# Mutating a minibinder against an archaeal thioredoxin-like fold protein

Target sequence: MEVKLEVFTSPTCPHCPVAIKAIKEISEKYKPYFKTKLVETNVRTPKGLKRARKFGITATPTIVIHGKEEKVGIRGVPTERQLILAIYDAMKEEMPLDLKEKFSQEEGILDSIRKFFSRKNRSIT

Starting binder, 89 residues: NKVKEKIRKIMFEVYKKYKEGKEMKLKMYDKKNGILYEIYSFEGEFYFILTKTKGGNAIFKLYEIKDENVKDFLKAMDEFIEENDIELV

Folding the sequences together gives this model.
């Protein structure tokens, strides 16, 4: 599968180069599992600022993983665990068994709350 | 409970602003579970964000609520607020 990663950055953000490097290294490491398309959005441009406001983004770096129905975001420099869990969550793909064992992930309270709203509202989207 | 009544009043105002094409946001917090909720209108669209506030790097999910679903979504949110200890932010 291919997943779009949008990284919100600014020219003066000292952690933004660190986040981009981390994403590229993680993407290379997990190349057998998925392909990534990395897009950088500069919040100092009018268009970038508008997109940041749309997504409730108030700080850089912030990474947005574009899923089919929902977007999953990470505020700050992502860890490997955060990025991998967020990618599979956003894409609604079943994580391979070896990755499930490596990350020991549990469905977070966010998924339980999302499911609550989906049952009460047949489509949250 | 007066906090829940205030939250509902602000939520109604967010809906009114949404229908008027204006911007307004409600933020509320579930301290027990560490979840920040935001519902808001922006440029004629209606959004819902859930943020897990663990550690330094917060993970969030963002949803655009289609206009035809906004009323049902707000009804579900009202029931959720009633069933849980939610703080106004």
């Amino acid at each position: 599968m291919e997943v779009k990663l949008e990284v919100f950055t600014s020219p003066t953000c000292p952690h933004c180069p660190v986040a981009i490097k981390a994403i590229k290294e993680i993407s290379e490491k997990y190349k057998p599992y998925f392909k990534t398309k990395l897009v950088e959005t500069n919040v100092r441009t009018p268009k970038g600022l508008k997109r940041a406001r749309k997504f409730g983004i108030t700080a850089t770096p912030t990474i947005v993983i574009h899923g089919k129905e929902e977007k999953v975001g990470i505020r700050g420099v992502p860890t490997e665990r955060q990025l991998i869990l967020a990618i599979y969550d956003a894409m609604k793909e079943e994580m391979p068994l070896d990755l499930k064992e490596k990350f020991s992930q549990e469905e977070g309270i966010l998924d339980s709350i999302r499911k609550f709203f989906s049952r009460k509202n047949r489509s949250i989207t | 409970n007066k906090v829940k009544e205030k939250i509902r009043k602000i939520m109604f105002e967010v809906y009114k602003k949404y229908k008027e094409g204006k911007e307004m946001k409600l933020k509320m917090y579930d301290k027990k579970n560490g979840i920040l909720y935001e519902i808001y209108s922006f440029e004629g669209e209606f959004y819902f964000i859930l943020t897990k506030t663990k550690g330094g790097n917060a993970i969030f999910k963002l949803y655009e609520i289609k206009d035809e679903n906004v009323k049902d979504f707000l009804k579900a949110m009202d029931e959720f607020i009633e069933e849980n200890d939610i703080e106004l932010v």

The target is an archaeal protein containing a thioredoxin-like fold domain. The binder's fourth strand pairs with the target's strand at Lys71 to Arg75. On one flank lies a basic target helix carrying Lys50, Arg53 and Lys54; on the other, a target helix presents hydrophobic Ile109, Leu110, Ile113, Phe116 and Phe117.

All structures and binding effects here come from computation, not experiment. Each design is compared with the parent sequence, the best found up to that point.

## Lys61Ile

The first design evaluates Lys61Ile, and the result is a tighter predicted binder. On the fourth strand, the lysine forms salt bridges with target Glu70, Asp89 and Asp111, but sits near the like charges of Lys92 and Arg114. Isoleucine instead rests against target Glu70, Leu110, Ile113 and Arg114, and the pose shifts. Hydrophobic contact and relief from repulsion probably outweigh the lost bridges. This design becomes the parent sequence.

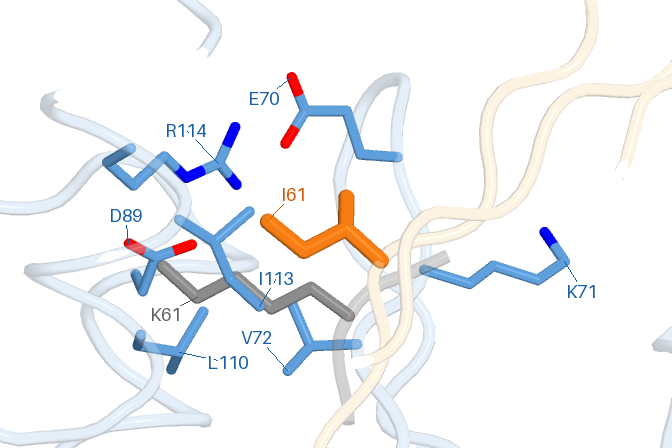
Lys61Ile near target Glu70, Leu110, Ile113 and Arg114, with the old side chain gray, the new one orange and the target's residues blue. Dashes in these pictures mark polar contacts in a single prediction; the text counts only contacts that most of the models share.

## Tyr40His and Tyr63Leu

With Tyr40His and Tyr63Leu included, the binder is expected to track the parent sequence closely. On the second strand, Tyr40 touches target Lys54 and hydrogen-bonds to its backbone, whereas histidine bonds to the backbone of Arg53. On the fourth, Leu63 trades a hydrogen bond with target Arg114 for contact with Phe117. The exchanges may balance, and neither mutation is retained.

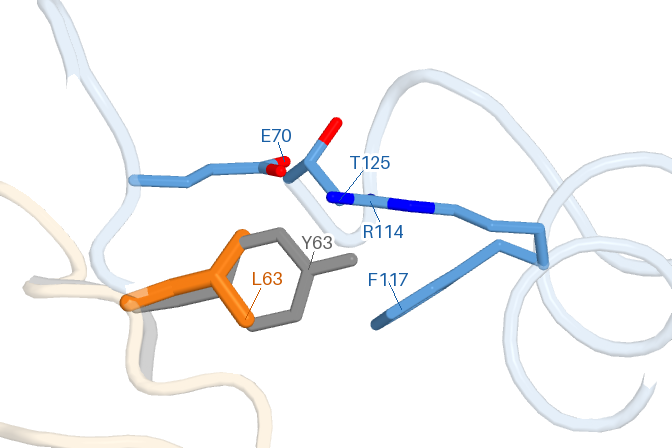
Tyr63Leu beside target Glu70, Arg114, Phe117 and Thr125.

## Tyr40Asp and Phe42Tyr

Tyr40Asp and Phe42Tyr render the binder far less potent in the prediction. Although its charge complements the basic helix, the short aspartate only grazes target Arg53 and loses the backbone hydrogen bond. Tyr42 keeps target Lys50 and Lys54 but releases Arg53, whose salt bridge with binder Glu23 also disappears. Either mutation could be responsible.

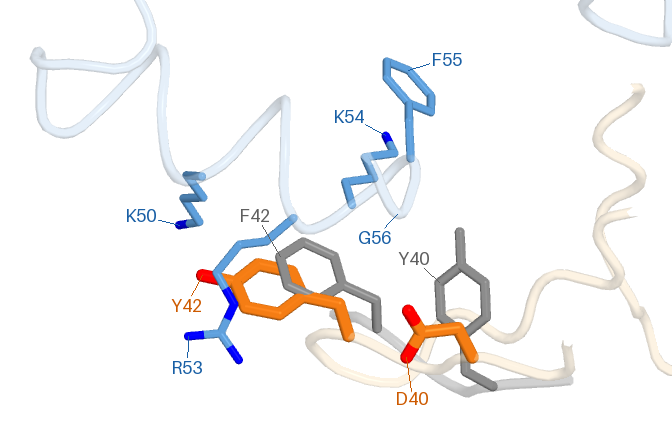
Tyr40Asp and Phe42Tyr facing target Lys50, Arg53 and Lys54.

## Tyr40Arg

Evaluated alone, Tyr40Arg hurts predicted binding. Arginine hydrogen-bonds to the backbone of target Arg53 but gives up the tyrosine's contacts with Lys54. That loss, with added positive charge beside a basic helix, may explain the decline.

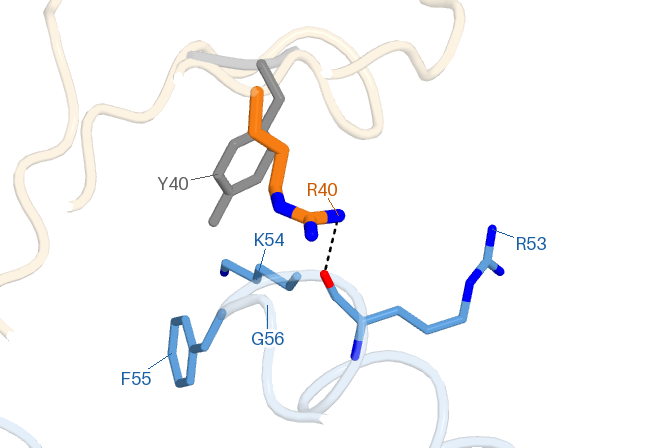
Tyr40Arg beside target Arg53, Lys54 and Gly56.

## Lys25Gln

Checked in silico, Lys25Gln looks like a downgrade. The first-strand lysine merely brushes target Gly56, and glutamine makes no lasting contact. Such marginal contacts do not explain the result.

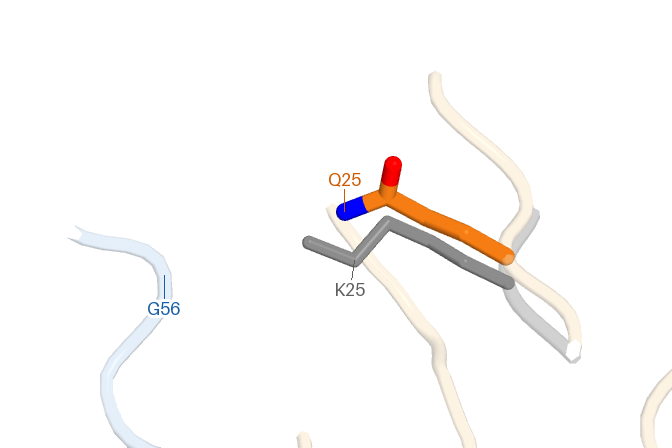
Lys25Gln near target Gly56.

## Phe60Ser

The predicted affinity conferred by Phe60Ser trails far behind that of the parent sequence. Serine preserves the fourth strand's backbone pairing with target Gly73, but loses the ring's packing against Thr62 and Gly73. Glycine leaves room above a strand, and a large side chain is probably needed to fill it.

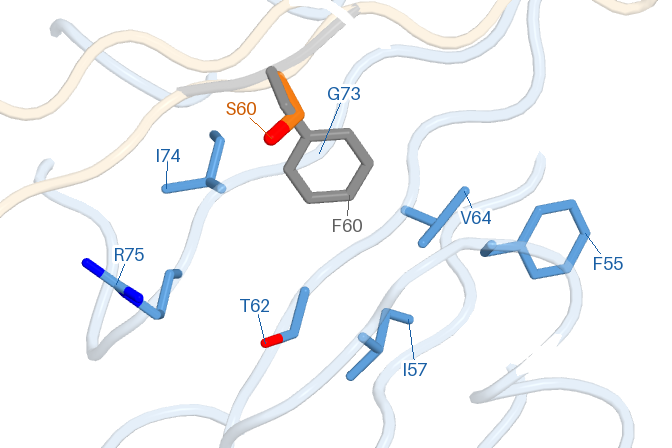
Phe60Ser over target Thr62, Gly73 and Arg75.

## Tyr40Arg and Leu50Glu

This design pairs Tyr40Arg with Leu50Glu, and is modelled to bind about as tightly as the parent sequence. Arg40 again bonds to the backbone of target Arg53 and now reaches Gly56. On the third strand, Leu50 touches target Ile113 and Phe117; glutamate keeps Ile113, meets Arg114 and hydrogen-bonds to the backbone of Lys115 and Phe116. These bonds may offset the cost of Tyr40Arg alone. The parent sequence stays unchanged.

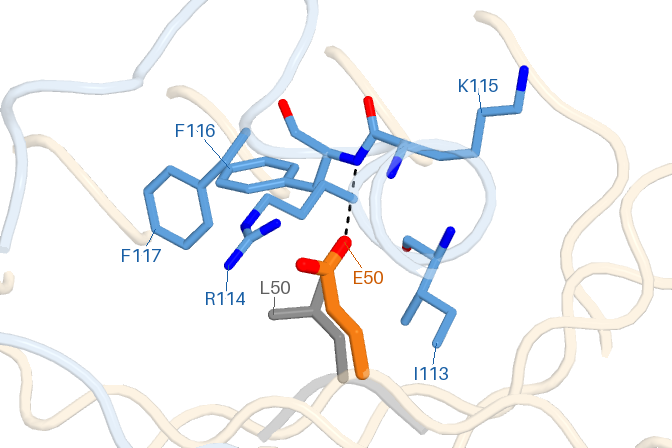
Leu50Glu beside target Ile113 to Phe117.

## Tyr40Arg and Lys54Ile

With Tyr40Arg and Lys54Ile present, the binder is predicted to outbind the parent sequence. Arg40 contacts target Arg53 and Gly56 as before. The binder's third-strand Lys54 touches target Ile109; isoleucine adds Ile113 and hydrogen-bonds through its backbone to Gln82. Because Tyr40Arg alone is unfavorable, the gain points to Lys54Ile, whose branched hydrocarbon plausibly suits the target's isoleucines. Both mutations are carried forward.

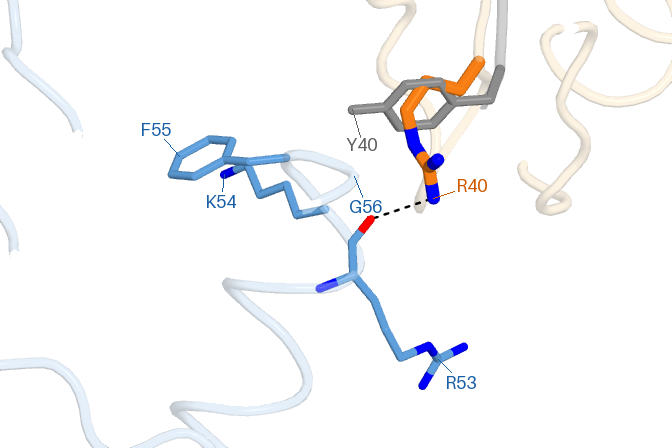
Tyr40Arg near target Arg53, Lys54, Phe55 and Gly56.

## Phe73Asn

Phe73Asn makes the binder less potent in the model. On the binder's second helix, contact with target Phe117 gives way to a hydrogen bond with the backbone of Ile124, and binder Met77 also loses Phe117. The polar bond seems a poor replacement for aromatic packing.

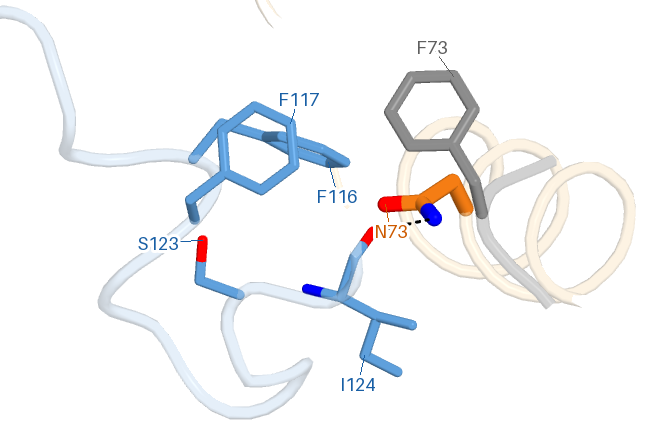
Phe73Asn near target Phe116, Phe117 and Ile124.

## Ile54Met

When evaluated, Ile54Met weakens computed binding. Methionine retains target Ile109 but loses Ile113 and the backbone hydrogen bond to Gln82. Hydrophobicity alone appears insufficient; isoleucine's branching may help hold the strand in position.

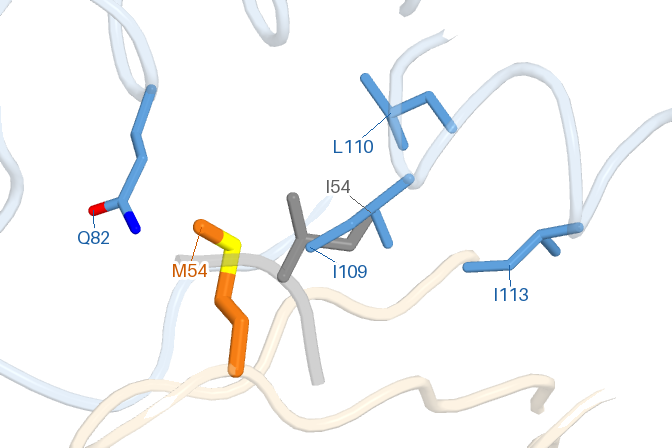
Ile54Met beside target Gln82, Ile109 and Ile113.

## Phe48Met

In silico, Phe48Met looks like a large downgrade. The third-strand phenylalanine touches target Phe117 and Ile124, whereas methionine reaches only Phe117. Binder Tyr63 loses target Ile124 too, suggesting that the rigid ring organizes the surrounding cluster.

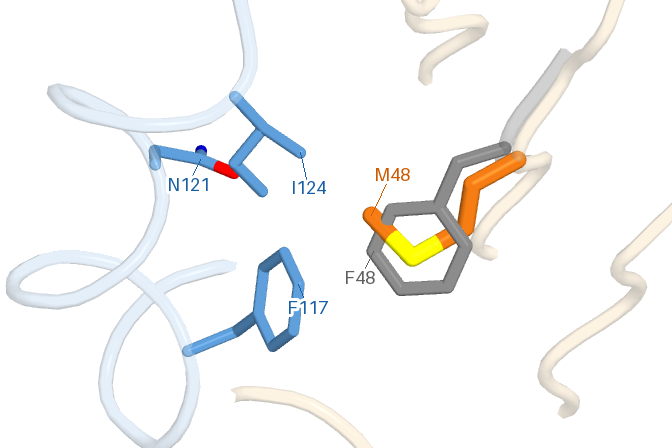
Phe48Met near target Phe117, Asn121 and Ile124.

## Leu50Glu and Asp78Ser

The expected affinity with Leu50Glu and Asp78Ser falls below that of the parent sequence. Glu50 keeps target Ile113 and adds Leu110, but lacks the backbone hydrogen bonds seen earlier. Position 78, on the binder's second helix, has no stable target contact with either side chain. An unpartnered charge among hydrophobic residues may be costly, though the mutations cannot be separated.

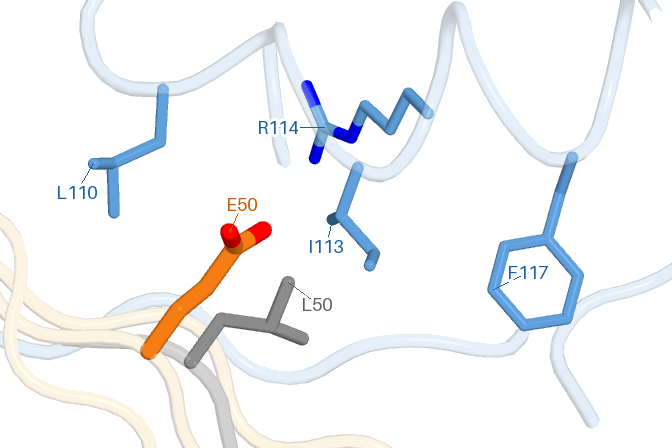
Leu50Glu beside target Leu110, Ile113, Arg114 and Phe117.

## Leu50Met, Ala76Glu and Met77Leu

Here Leu50Met, Ala76Glu and Met77Leu are evaluated together, giving a tighter predicted binder. Position 50 moves its contact from target Ile113 to Phe117. On the second helix, position 77 switches from target Phe117 to Phe116, while Glu76 gives up alanine's contact with Arg122 and only skims Phe116 and Asn121. Binder Phe48 and Phe73 also gain target Phe116. Repacking around the target's phenylalanines is a plausible cause, but no single mutation can be credited. All three enter the parent sequence.

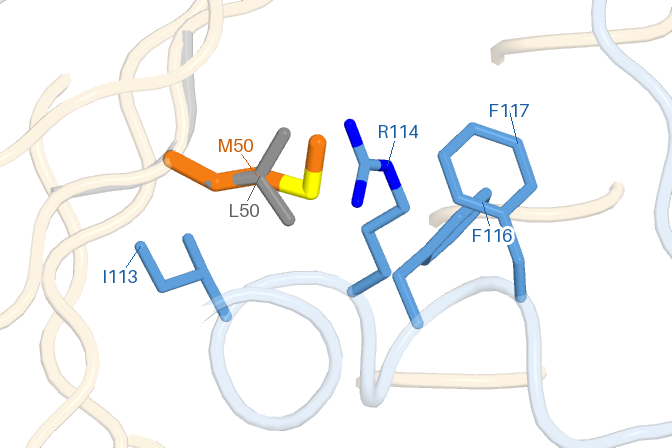
Leu50Met near target Ile113, Phe116 and Phe117.

## Ile35Phe, Ile54Leu and Ala58Val

Carrying Ile35Phe, Ile54Leu and Ala58Val, the binder is predicted to underperform the parent sequence by a wide margin. Second-strand Phe35 keeps target Ile113 and exchanges Lys115 for Phe116, while Val58 preserves alanine's pairing with target Arg75. Leu54 loses target Ile113 and the Gln82 bond, and scarcely reaches Ile109. This echoes Ile54Met, although the other mutations may contribute.

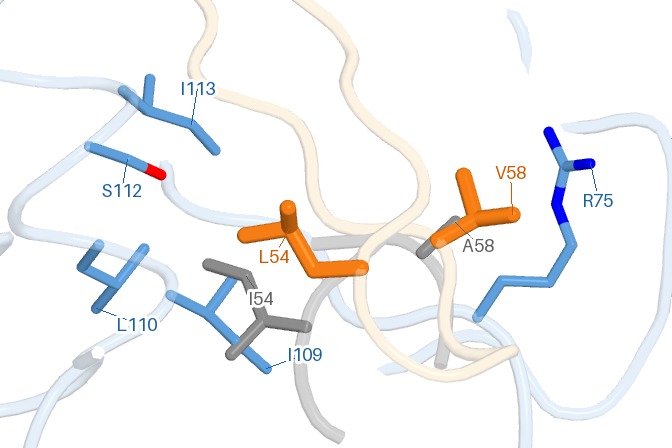
Ile54Leu and Ala58Val near target Arg75, Ile109, Ser112 and Ile113.

## Phe42Met, Leu50-site Met50Phe and Asn69Asp

Phe42Met, Met50Phe and Asn69Asp leave the binder much less potent in the prediction. Met42 loses target Lys50, Phe50 shifts from target Phe117 to Ile113, and second-helix Asp69 loses a faint contact with target Thr125. Binder Ile35 also releases target Ile113, perhaps crowded by the new ring. The individual effects remain unresolved.

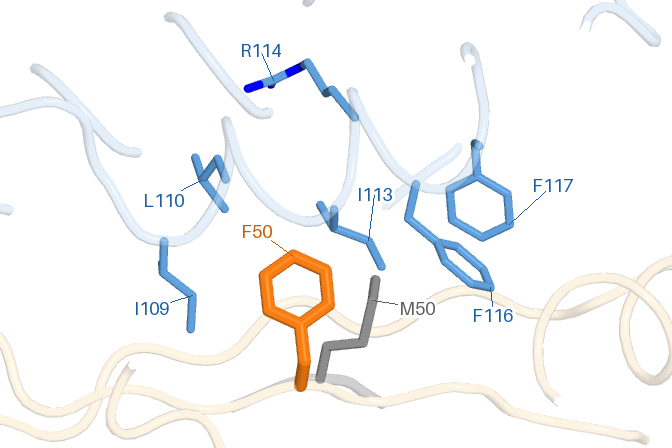
Met50Phe beside target Ile113, Phe116 and Phe117.

## Ile35Tyr and Tyr47His

Evaluated together, Ile35Tyr and Tyr47His greatly hurt predicted binding. Tyr35 keeps target Ile113 and gains a hydrogen bond to Ser112, but loses Lys115. On the third strand, Tyr47 lies against target Lys54, which the smaller histidine hardly reaches. The salt bridge from binder Glu23 to target Arg53 also breaks. A looser hold on the basic helix and extra bulk at position 35 are both possible causes.

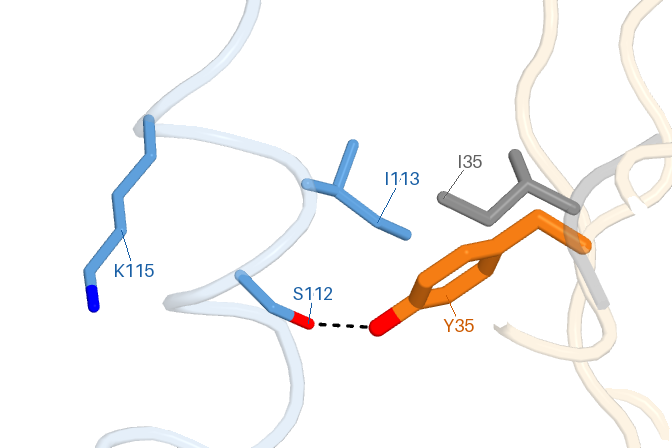
Ile35Tyr near target Ser112, Ile113 and Lys115.

## Phe60Asn

Checked computationally, Phe60Asn appears to be a downgrade. Asparagine keeps the pairing and contact with target Gly73 and adds a hydrogen bond to its backbone, but loses Thr62. As with serine, a smaller polar side chain seems unable to replace the ring.

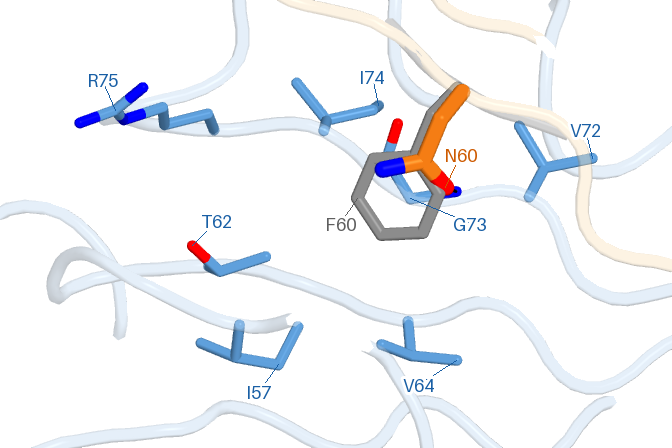
Phe60Asn over target Thr62, Gly73 and Ile74.

## The resulting design

The best design carries Tyr40Arg, Leu50Met, Lys54Ile, Lys61Ile, Ala76Glu and Met77Leu. It is predicted to bind far better than the starting binder, with a confidently modelled interface.

Final sequence: NKVKEKIRKIMFEVYKKYKEGKEMKLKMYDKKNGILYEIRSFEGEFYFIMTKTIGGNAIFILYEIKDENVKDFLKELDEFIEENDIELV

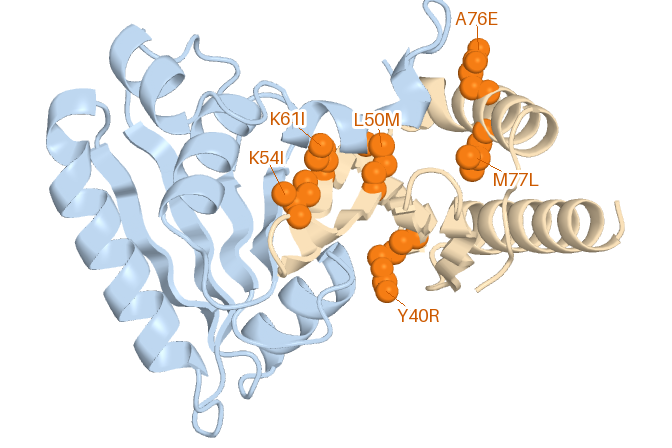
The final complex, with the target pale blue, the binder pale orange and side chains that differ from the start as orange spheres.

## What the target wants from a binder

The predictions favor a strand paired with target Lys71, Gly73 and Arg75 through binder positions 62, 60 and 58, with phenylalanine at 60 covering target Thr62 and Gly73.

Against the target's hydrophobic helix, they favor isoleucine at binder positions 54 and 61, both reaching target Ile113, and phenylalanine at 48 and 73 around target Phe116 and Phe117. Binder Met50 and Leu77 fit this cluster, although they are supported only in combination with Glu76.

At the basic helix, the favored design keeps binder Phe42 and Tyr47 against the target's long side chains, with Glu23 and Glu43 supplying salt bridges. Binder Arg40 is carried along without evidence of a benefit of its own.

The predictions disfavor small polar residues at binder positions 60 and 73, methionine at 48 or 54, and the loss of Lys25. Less certainly, since other mutations accompany them, they argue against aromatic residues at 35 or 50, leucine at 54, and replacing the rings at 42 and 47. An added hydrogen bond seldom makes up for lost hydrophobic packing in these models.